# A minibinder against a Wenzhouxiangella MOSC domain-containing protein

The target was a MOSC domain-containing protein from Wenzhouxiangella sp.

Target sequence: MLKYVSLLETRAGGGSRQTGARLKDDGTILIEGHDLGPGVDVFLGAGMTEYEWALSIKPPGVRALKMALACDDDVLAALGQRFSGDASADLQPFLDSNDVPYEFWSRLGE

Starting binder sequence: MRRRRRRRYIELTLTITIDENGNITIDIIVRYYSEDDNTLTITLKFVRFPNSDGRRWRPYEFYVTYTDDEEVISLVLNYVFLSVLRLQ

Predicted complex (target, then binder):
């Protein structure tokens, strides 16, 4: 069973975007992203160059996620298959449309 | 040497939960932070009842700290809208 999967890694225009998912010891799935460079200002504004975010799915939510994915064992592998690359942007809308509970945090700065 | 433009940050937390009755809540907390001043917090809470018409979200809590800086207010509100739309 995977403990980490990379969903997105790109470098372009003097910046980078990186997204990964990990399975914590308590059964929580943590999905983290880090966007760096001038592209942040283009999409998020205000002269900011760094965007960090994290999405946390506790075990009750992981059970709901597995049901929505029709996945019975390796949830990170299933996430990697469906939500890698350009499809990584579909992950949060997927959680919303399937009523999967989660916590989301973000920080926009310098 | 010194810092450049690290004077302002916006931080957002969004929590989606489902209670035992099937009610779905969204809790949003947004904080604007400057080096010496943490003057704006916006708290928004919405709920969707399982039998609600059209699955509409209903606000049930608002909290806003005071600031007279229109630029800060505009910046923070824009971040909330962008964060909810989940920029691609």
């Amino acid at each position: 069973m995977l403990k980490y999967v990379s969903l997105l890694e790109t470098r372009a225009g003097g910046g980078s975007r990186q997204t990964g998912a990990r399975l914590k010891d308590d059964g929580t799935i943590l999905i983290e992203g880090h966007d760096l460079g001038p592209g942040v200002d283009v999409f998020l504004g205000a002269g900011m160059t760094e965007y960090e975010w994290a999405l946390s799915i506790k075990p009750p939510g992981v059970r709901a996620l597995k049901m929505a994915l029709a996945c019975d064992d390796d949830v990170l592998a299933a996430l990697g298959q469906r939500f890698s690359g350009d499809a990584s942007a579909d992950l949060q809308p997927f959680l919303d449309s399937n009523d999967v509970p989660y916590e989301f945090w973000s920080r926009l700065g310098e | 040497m010194r810092r450049r433009r690290r004077r302002r940050y916006i931080e957002l937390t969004l929590t989606i939960t489902i209670d035992e009755n099937g009610n779905i809540t969204i809790d949003i907390i947004v904080r604007y932070y400057s080096e010496d001043d943490n003057t704006l917090t916006i708290t928004l809470k919405f709920v969707r009842f399982p039998n609600s018409d059209g699955r509409r979200w209903r606000p049930y809590e608002f909290y806003v700290t005071y600031t007279d800086d229109e630029e800060v207010i505009s910046l923070v509100l824009n971040y909330v809208f962008l964060s909810v739309l989940r920029l691609q």

All structures and effects described here were predicted by a model, and none was measured.

## The first strand and nearby loops

Trial 1 made three changes to the binder: I10→L, I16→V and L87→F. In its first strand, I10 shared a backbone hydrogen bond with target L108, while I16 paired likewise with target Y102 and lay against P101 and Y102. Loop residue L87 grazed target F43. Set against the starting design, the variant had superior predicted binding and became the working design. L10 added side-chain contact with target L108, V16 kept the old contacts, and F87 rested on target D96. The new packing may have outweighed contacts lost elsewhere, though no single change could be credited.

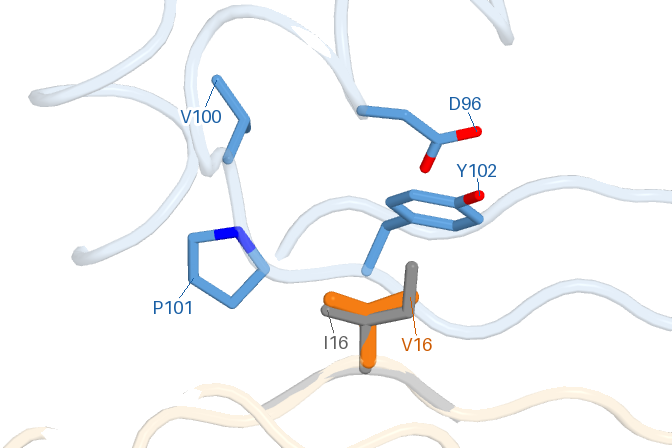
I16→V beside target P101 and Y102, with the old side chain gray, the new one orange and target residues blue. Throughout, dashed lines are the polar contacts of just the one model drawn; the text follows the consensus of the predictions, so the two can differ.

Trial 2 tried N21→D at a loop position with no lasting target contact. In this binder, the change did not appreciably alter predicted binding and was not kept. D21 also stayed clear of the target, probably leaving its charge little to act on.

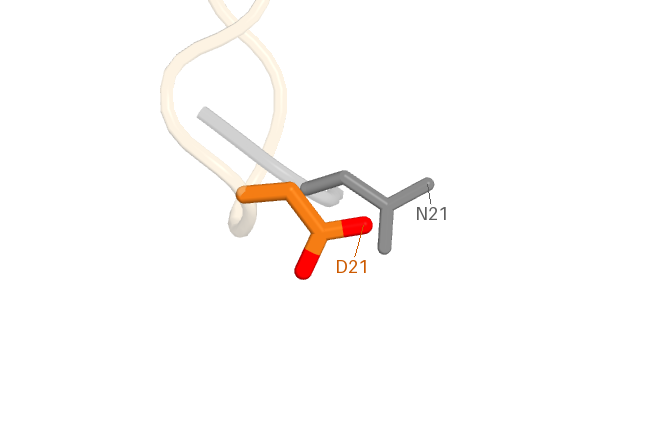
N21→D, with no target residue near enough to show.

Trial 3 combined the reversions L10→I and V16→I with L14→M and D37→G. L10 had touched target L108, V16 target P101 and Y102, and L14 target Y102 and F104; D37, in the third strand, had no regular partner. Predicted affinity after these changes was reduced, and they were dropped. The backbone pairing survived, but the altered positions lost packing against target L108, Y102 and P101, suggesting that side-chain fit also mattered.

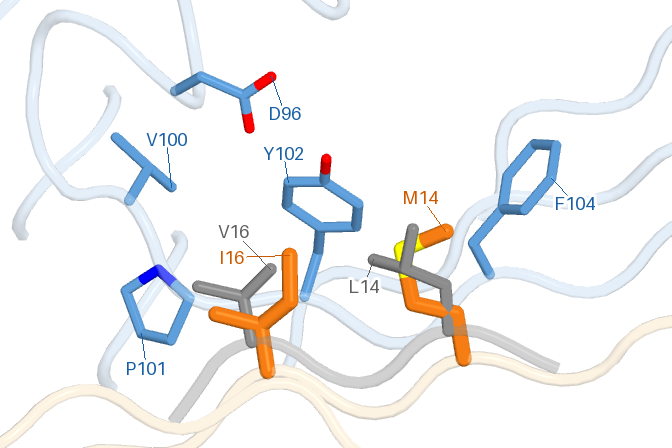
V16→I and L14→M near target P101, Y102 and F104.

Trial 4 introduced R8→F, L12→T, L14→V and F87→Q. R8, in the first strand, had formed a salt bridge with target E110 and hydrogen bonds to target A46 and E110. L12 and L14 had both covered target F104, and F87 had met target D96. Carrying these changes, the modelled complex appeared far less stable than with the working design, which was retained. The binder could not be placed reliably, so the loss of a charge pair and hydrophobic bulk was only a possible cause.

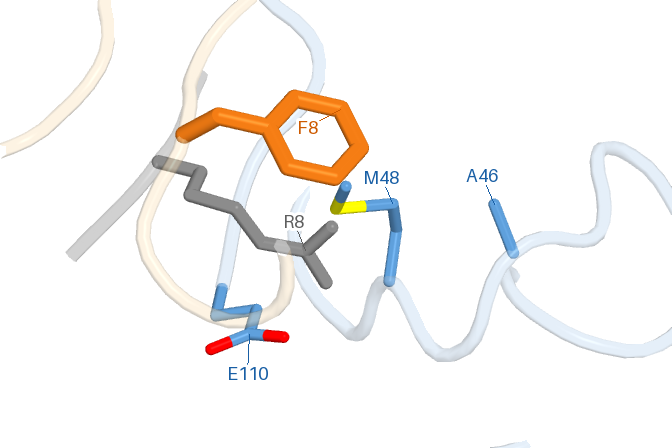
R8→F near target A46, M48 and E110.

Trial 5 made R8→Y, E11→Q, L14→P and R55→M. R8 had engaged target A46 and E110, E11 had hydrogen-bonded to target W105, L14 had paired with the backbone of target F104, and loop residue R55 had formed a salt bridge with target D99. With these changes, the predicted interaction was severely undermined, and they were discarded. No dependable binding geometry emerged. Proline lacks an amide hydrogen and may have disrupted strand pairing, although its effect was not isolated.

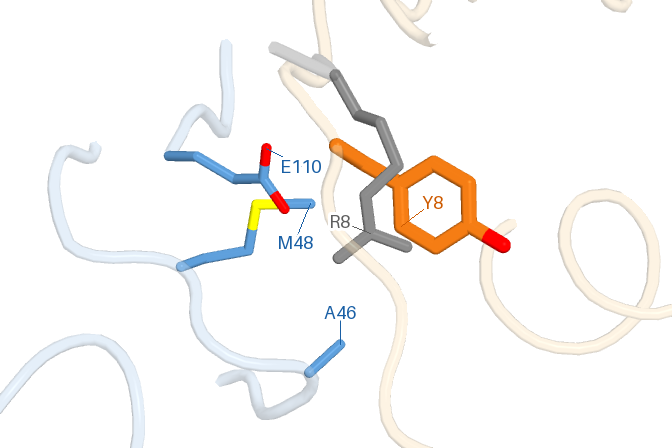
R8→Y, overlaid on the earlier design's pose, near target A46, M48 and E110.

Trial 6 brought together T13→K, I18→V, I26→V and S83→N. In the first strand, T13 had brushed target E103, F104 and W105, and I18 target D99. I26 in the second strand and S83 in the helix had no persistent target contact. Relative to the working design, predicted binding improved, and all four changes were carried forward. K13 formed a salt bridge with target E103, while V18 and N83 made only glancing contacts and V26 none. A long, positive side chain reaching an acidic neighbour was a plausible contributor.

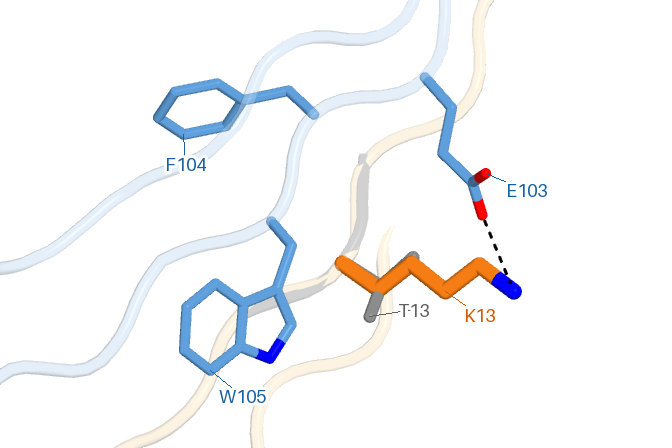
T13→K beside target E103, F104 and W105.

Trial 7 tested L10→T, L14→G, V16→I and F87→Y. The three strand residues had lain along target L108, F104, Y102 and P101, and F87 against target D96. Compared with the working design, the variant had far inferior predicted binding and was set aside. Its position on the target was uncertain. Glycine removes the side chain and loosens a strand, which could have contributed.

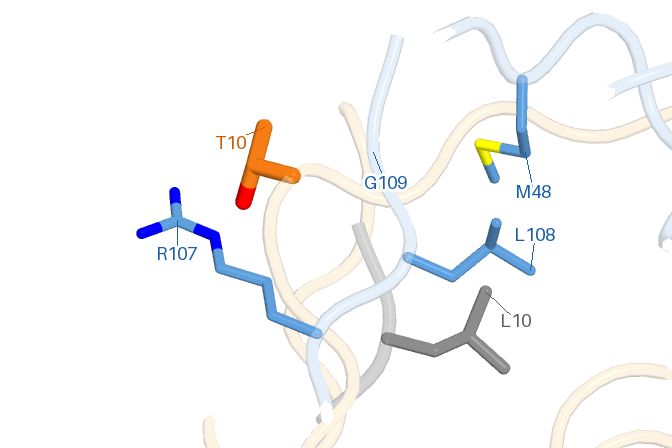
L10→T, overlaid on the earlier design's pose, near target M48, R107 and L108.

Trial 8 made R5→P in the N-terminal loop, where the arginine had skimmed target E110. The change left this binder's predicted binding about the same and was not adopted. P5 had no lasting contact, so the original touch was probably dispensable.

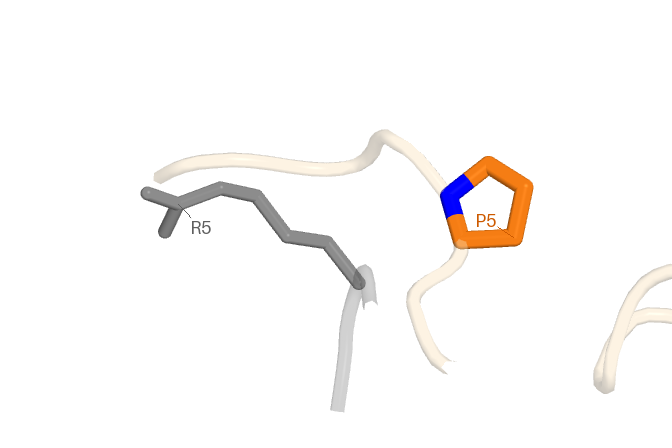
R5→P, with no target residue within drawing range.

Trial 9 combined L10→V, L14→F and R48→M. The leucines had contacted target L108, Y102 and F104, while R48, in the third strand, had formed a salt bridge with target D99. Expected affinity afterwards was greatly reduced, and the working design stood. The model gave no trustworthy arrangement; crowding by the larger ring and loss of the charge pair were both possible causes.

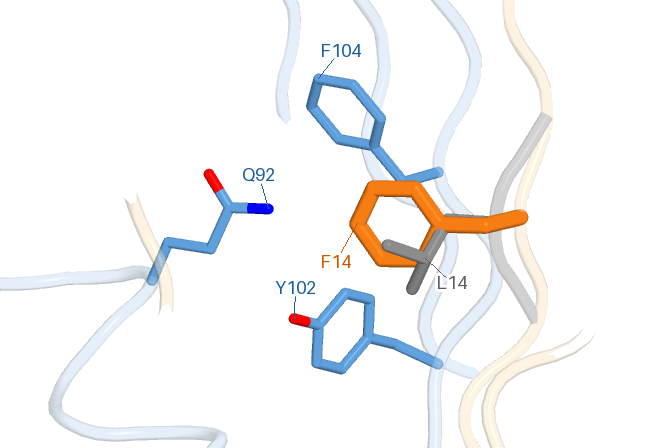
L14→F near target Q92, Y102 and F104.

## The helix and the first strand

Trial 10 tried L82→M in the helix, where leucine had only just reached target L44. With methionine, the modelled complex appeared about as stable as before, and the change was not kept. M82 settled against target L44, but that closer contact apparently added little.

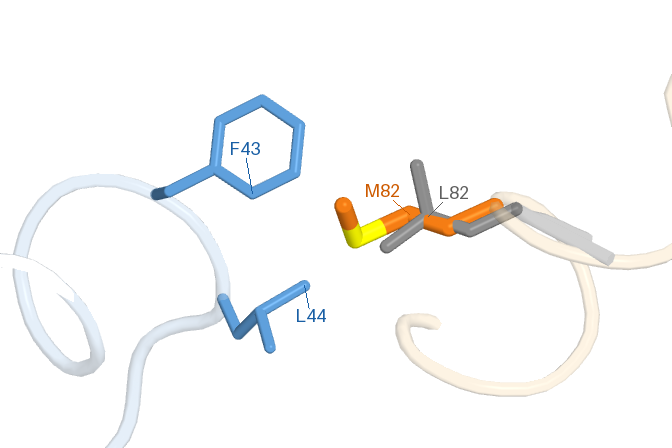
L82→M beside target F43 and L44.

Trial 11 made L12→Q alone. L12 had rested on target F104 and paired with the backbone of target S106. Owing to this change, the predicted interaction was undermined, so leucine stayed. Q12 preserved both contacts, which pointed to chemistry as the cause: a polar amide is costlier to bury against a phenyl ring than a hydrocarbon side chain.

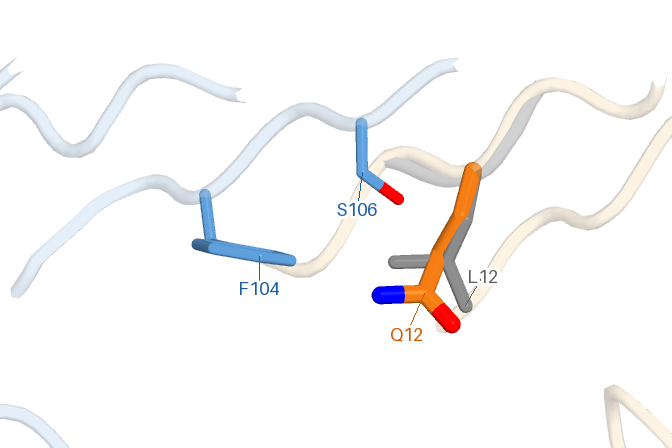
L12→Q beside target F104 and S106.

Trial 12 introduced R6→I, R7→E, R48→Y and L75→V. Loop residues R6 and R7 had grazed target E110, R48 had paired with the charge of target D99, and helix residue L75 had leaned on target A46. Predicted binding deteriorated sharply relative to the working design, and the set was rejected. No reliable placement was found. Removing three arginines and adding a glutamate near acidic target residues may have weakened electrostatic attraction.

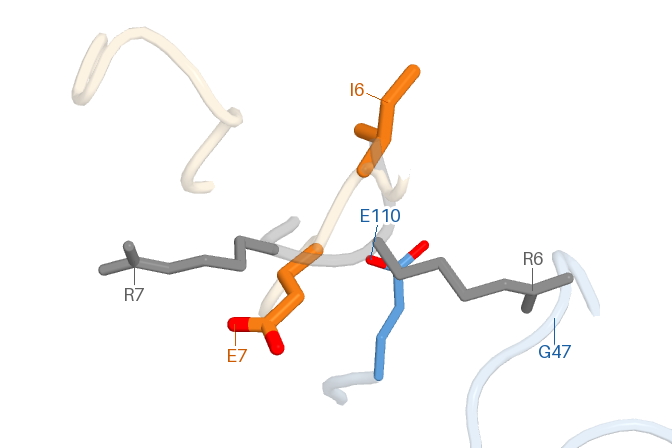
R6→I and R7→E, overlaid on the earlier design's pose, near target G47 and E110.

Trial 13 tested R7→E, L10→F, E11→D and L82→A. R7 and L82 had lightly touched target E110 and L44 respectively, while L10 had lain against target L108 and E11 against target R107. Set against the working design, the variant was predicted to be the inferior binder and was dropped. F10 added contact with target M48 and D11 formed a salt bridge with target R107. However, E7 sat near the like charge of target E110, binder R8 lost a hydrogen bond to that residue, and A82 made no regular contact. These costs may have exceeded the gains.

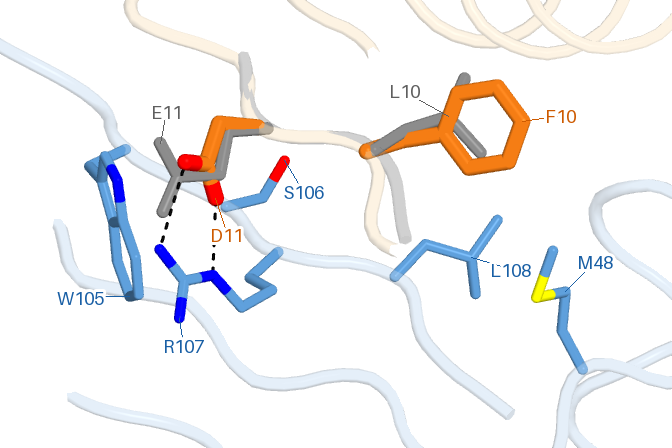
L10→F and E11→D near target M48, W105, R107 and L108.

Trial 14 made L14→N, replacing the leucine that spanned target Y102 and F104. In this binder, the change reduced predicted binding and was not retained. N14 kept its backbone bond and packing with target F104 but lost Y102. Asparagine was probably too polar for this aromatic patch and less well shaped to meet both rings.

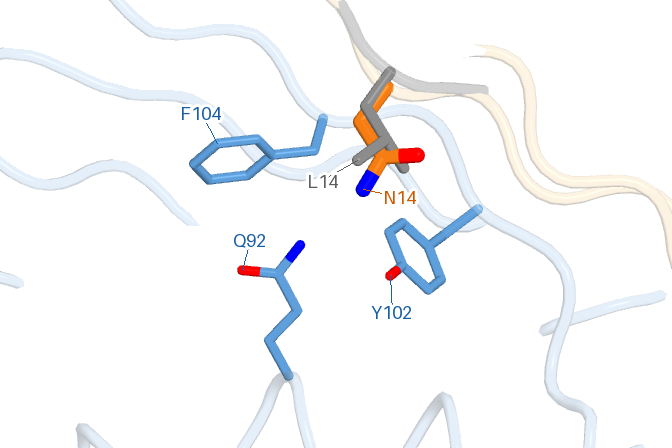
L14→N near target Q92, Y102 and F104.

## The interface edges and the supporting fold

Trial 15 combined R7→P, R8→M and F87→N. R7 had brushed target E110, R8 had bonded to target A46 and E110, and F87 had touched target D96. Carrying these changes, the modelled complex appeared much less stable, and the working design was kept. The binder's placement was doubtful. As in the other trials replacing R8, losing its salt bridge was a possible cause that could not be separated from the accompanying changes.

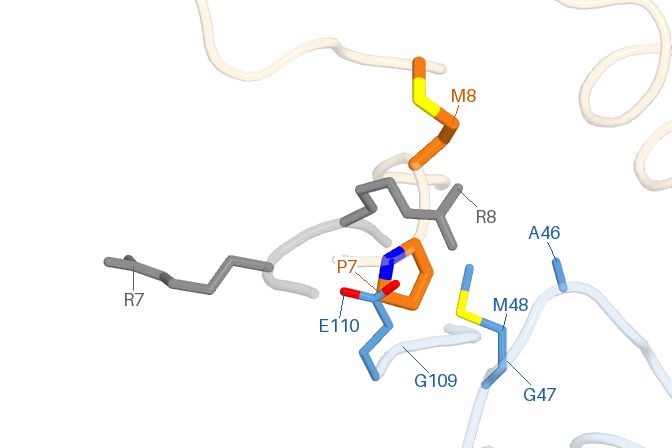
R8→M and R7→P near target A46, M48 and E110.

Trial 16 tried Y66→G at a loop position without sustained target contact. Through this change, the predicted interaction was reinforced, and G66 joined the working design. Glycine made no contact either, although binder R8 regained packing against target M48. The effect was presumably indirect, and the local contacts did not explain it.

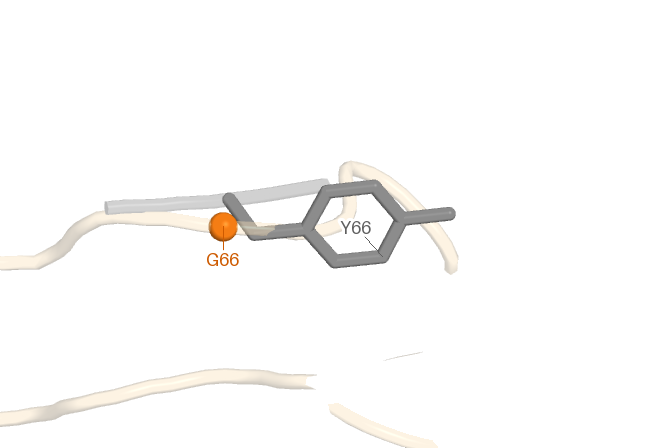
Y66→G, with no target residue close enough to show.

Trial 17 made L10→V, L14→V and F87→W. At this stage L10 held only its backbone bond to target L108, L14 spanned target Y102 and F104, and F87 skimmed target D96. Relative to the working design, predicted binding deteriorated, and the changes were discarded. V10 reached target F43 and W87 hydrogen-bonded to target D96, but V14 lost target Y102. The same loss had accompanied methionine and asparagine at position 14, making it a likely contributor.

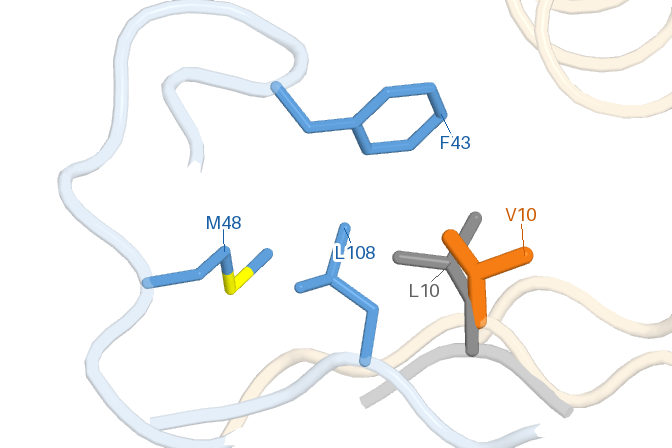
L10→V near target F43, M48 and L108.

Trial 18 tested W57→E at another loop position without sustained target contact. Compared with the working design, the variant had far inferior predicted binding, so tryptophan stayed. E57 also lacked a target partner, leaving the result unexplained by contacts. The large ring may have supported the binder's own fold.

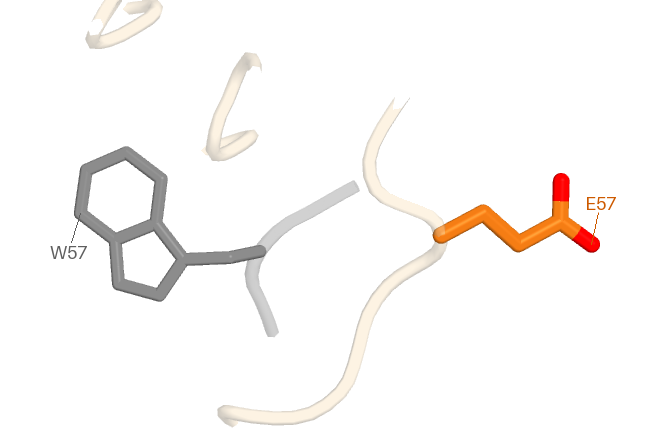
W57→E, with the old binder overlaid on the new pose and no target residue near enough to show.

Trial 19 introduced R31→S, T39→V, F46→L and R58→I across the second, third and fourth strands, at positions with no lasting target contact. In this binder, the changes boosted predicted binding and were all adopted. None of the new residues engaged the target, though binder L10 again lay against target L108. A subtle adjustment of the sheet was possible, but the contacts offered no clear cause.

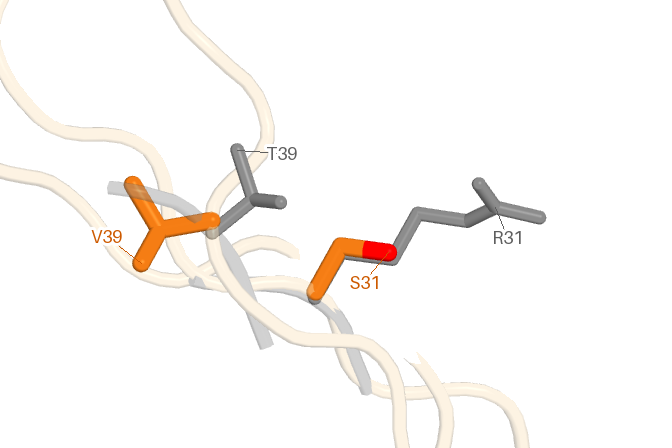
R31→S and T39→V, with no target residue within drawing range.

## The interface as a whole

The best design came from trial 19 and carried the changes from trials 1, 6, 16 and 19. Its predicted binding was far better than that of the starting design, and its interface was modelled with confidence.

Final binder sequence: MRRRRRRRYLELKLTVTVDENGNITVDIIVSYYSEDDNVLTITLKLVRFPNSDGRRWIPYEFYVTGTDDEEVISLVLNYVFLNVLRFQ

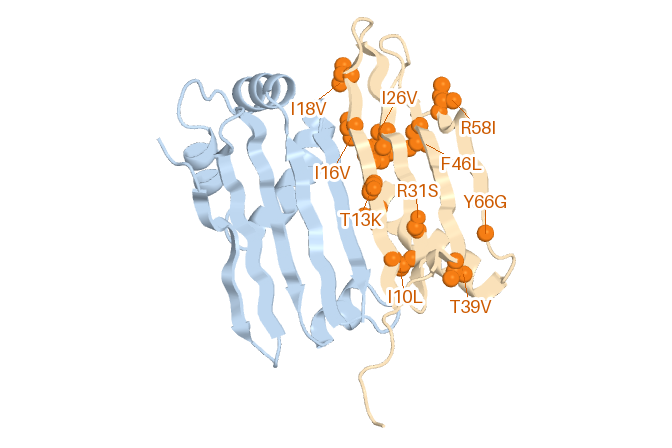
The final complex, with the target pale blue, the binder pale orange and side chains that differ from the start as orange spheres.

The predictions favored a binder strand whose positions 8, 10, 12, 14 and 16 paired with the backbone of target E110, L108, S106, F104 and Y102. Single changes gave the clearest support for leucine at 12 and 14, against the target's aromatic rings. L10 and V16 were favored as part of a group, and helix residues L75 and Y79 added packing on target A46 and L108.

Around this hydrophobic centre, the predictions favored positive side chains facing the target's acids. In the final model, binder R7 met target E50, R8 met target E110, R48 and R55 met target D99, and R86 met target D96, although none was tested alone. Away from the interface, they preferred glycine to tyrosine at 66 and tryptophan to glutamate at 57. They disfavored polar residues at 12 or 14, every variant that replaced L14, and the combinations that removed R8 or R48.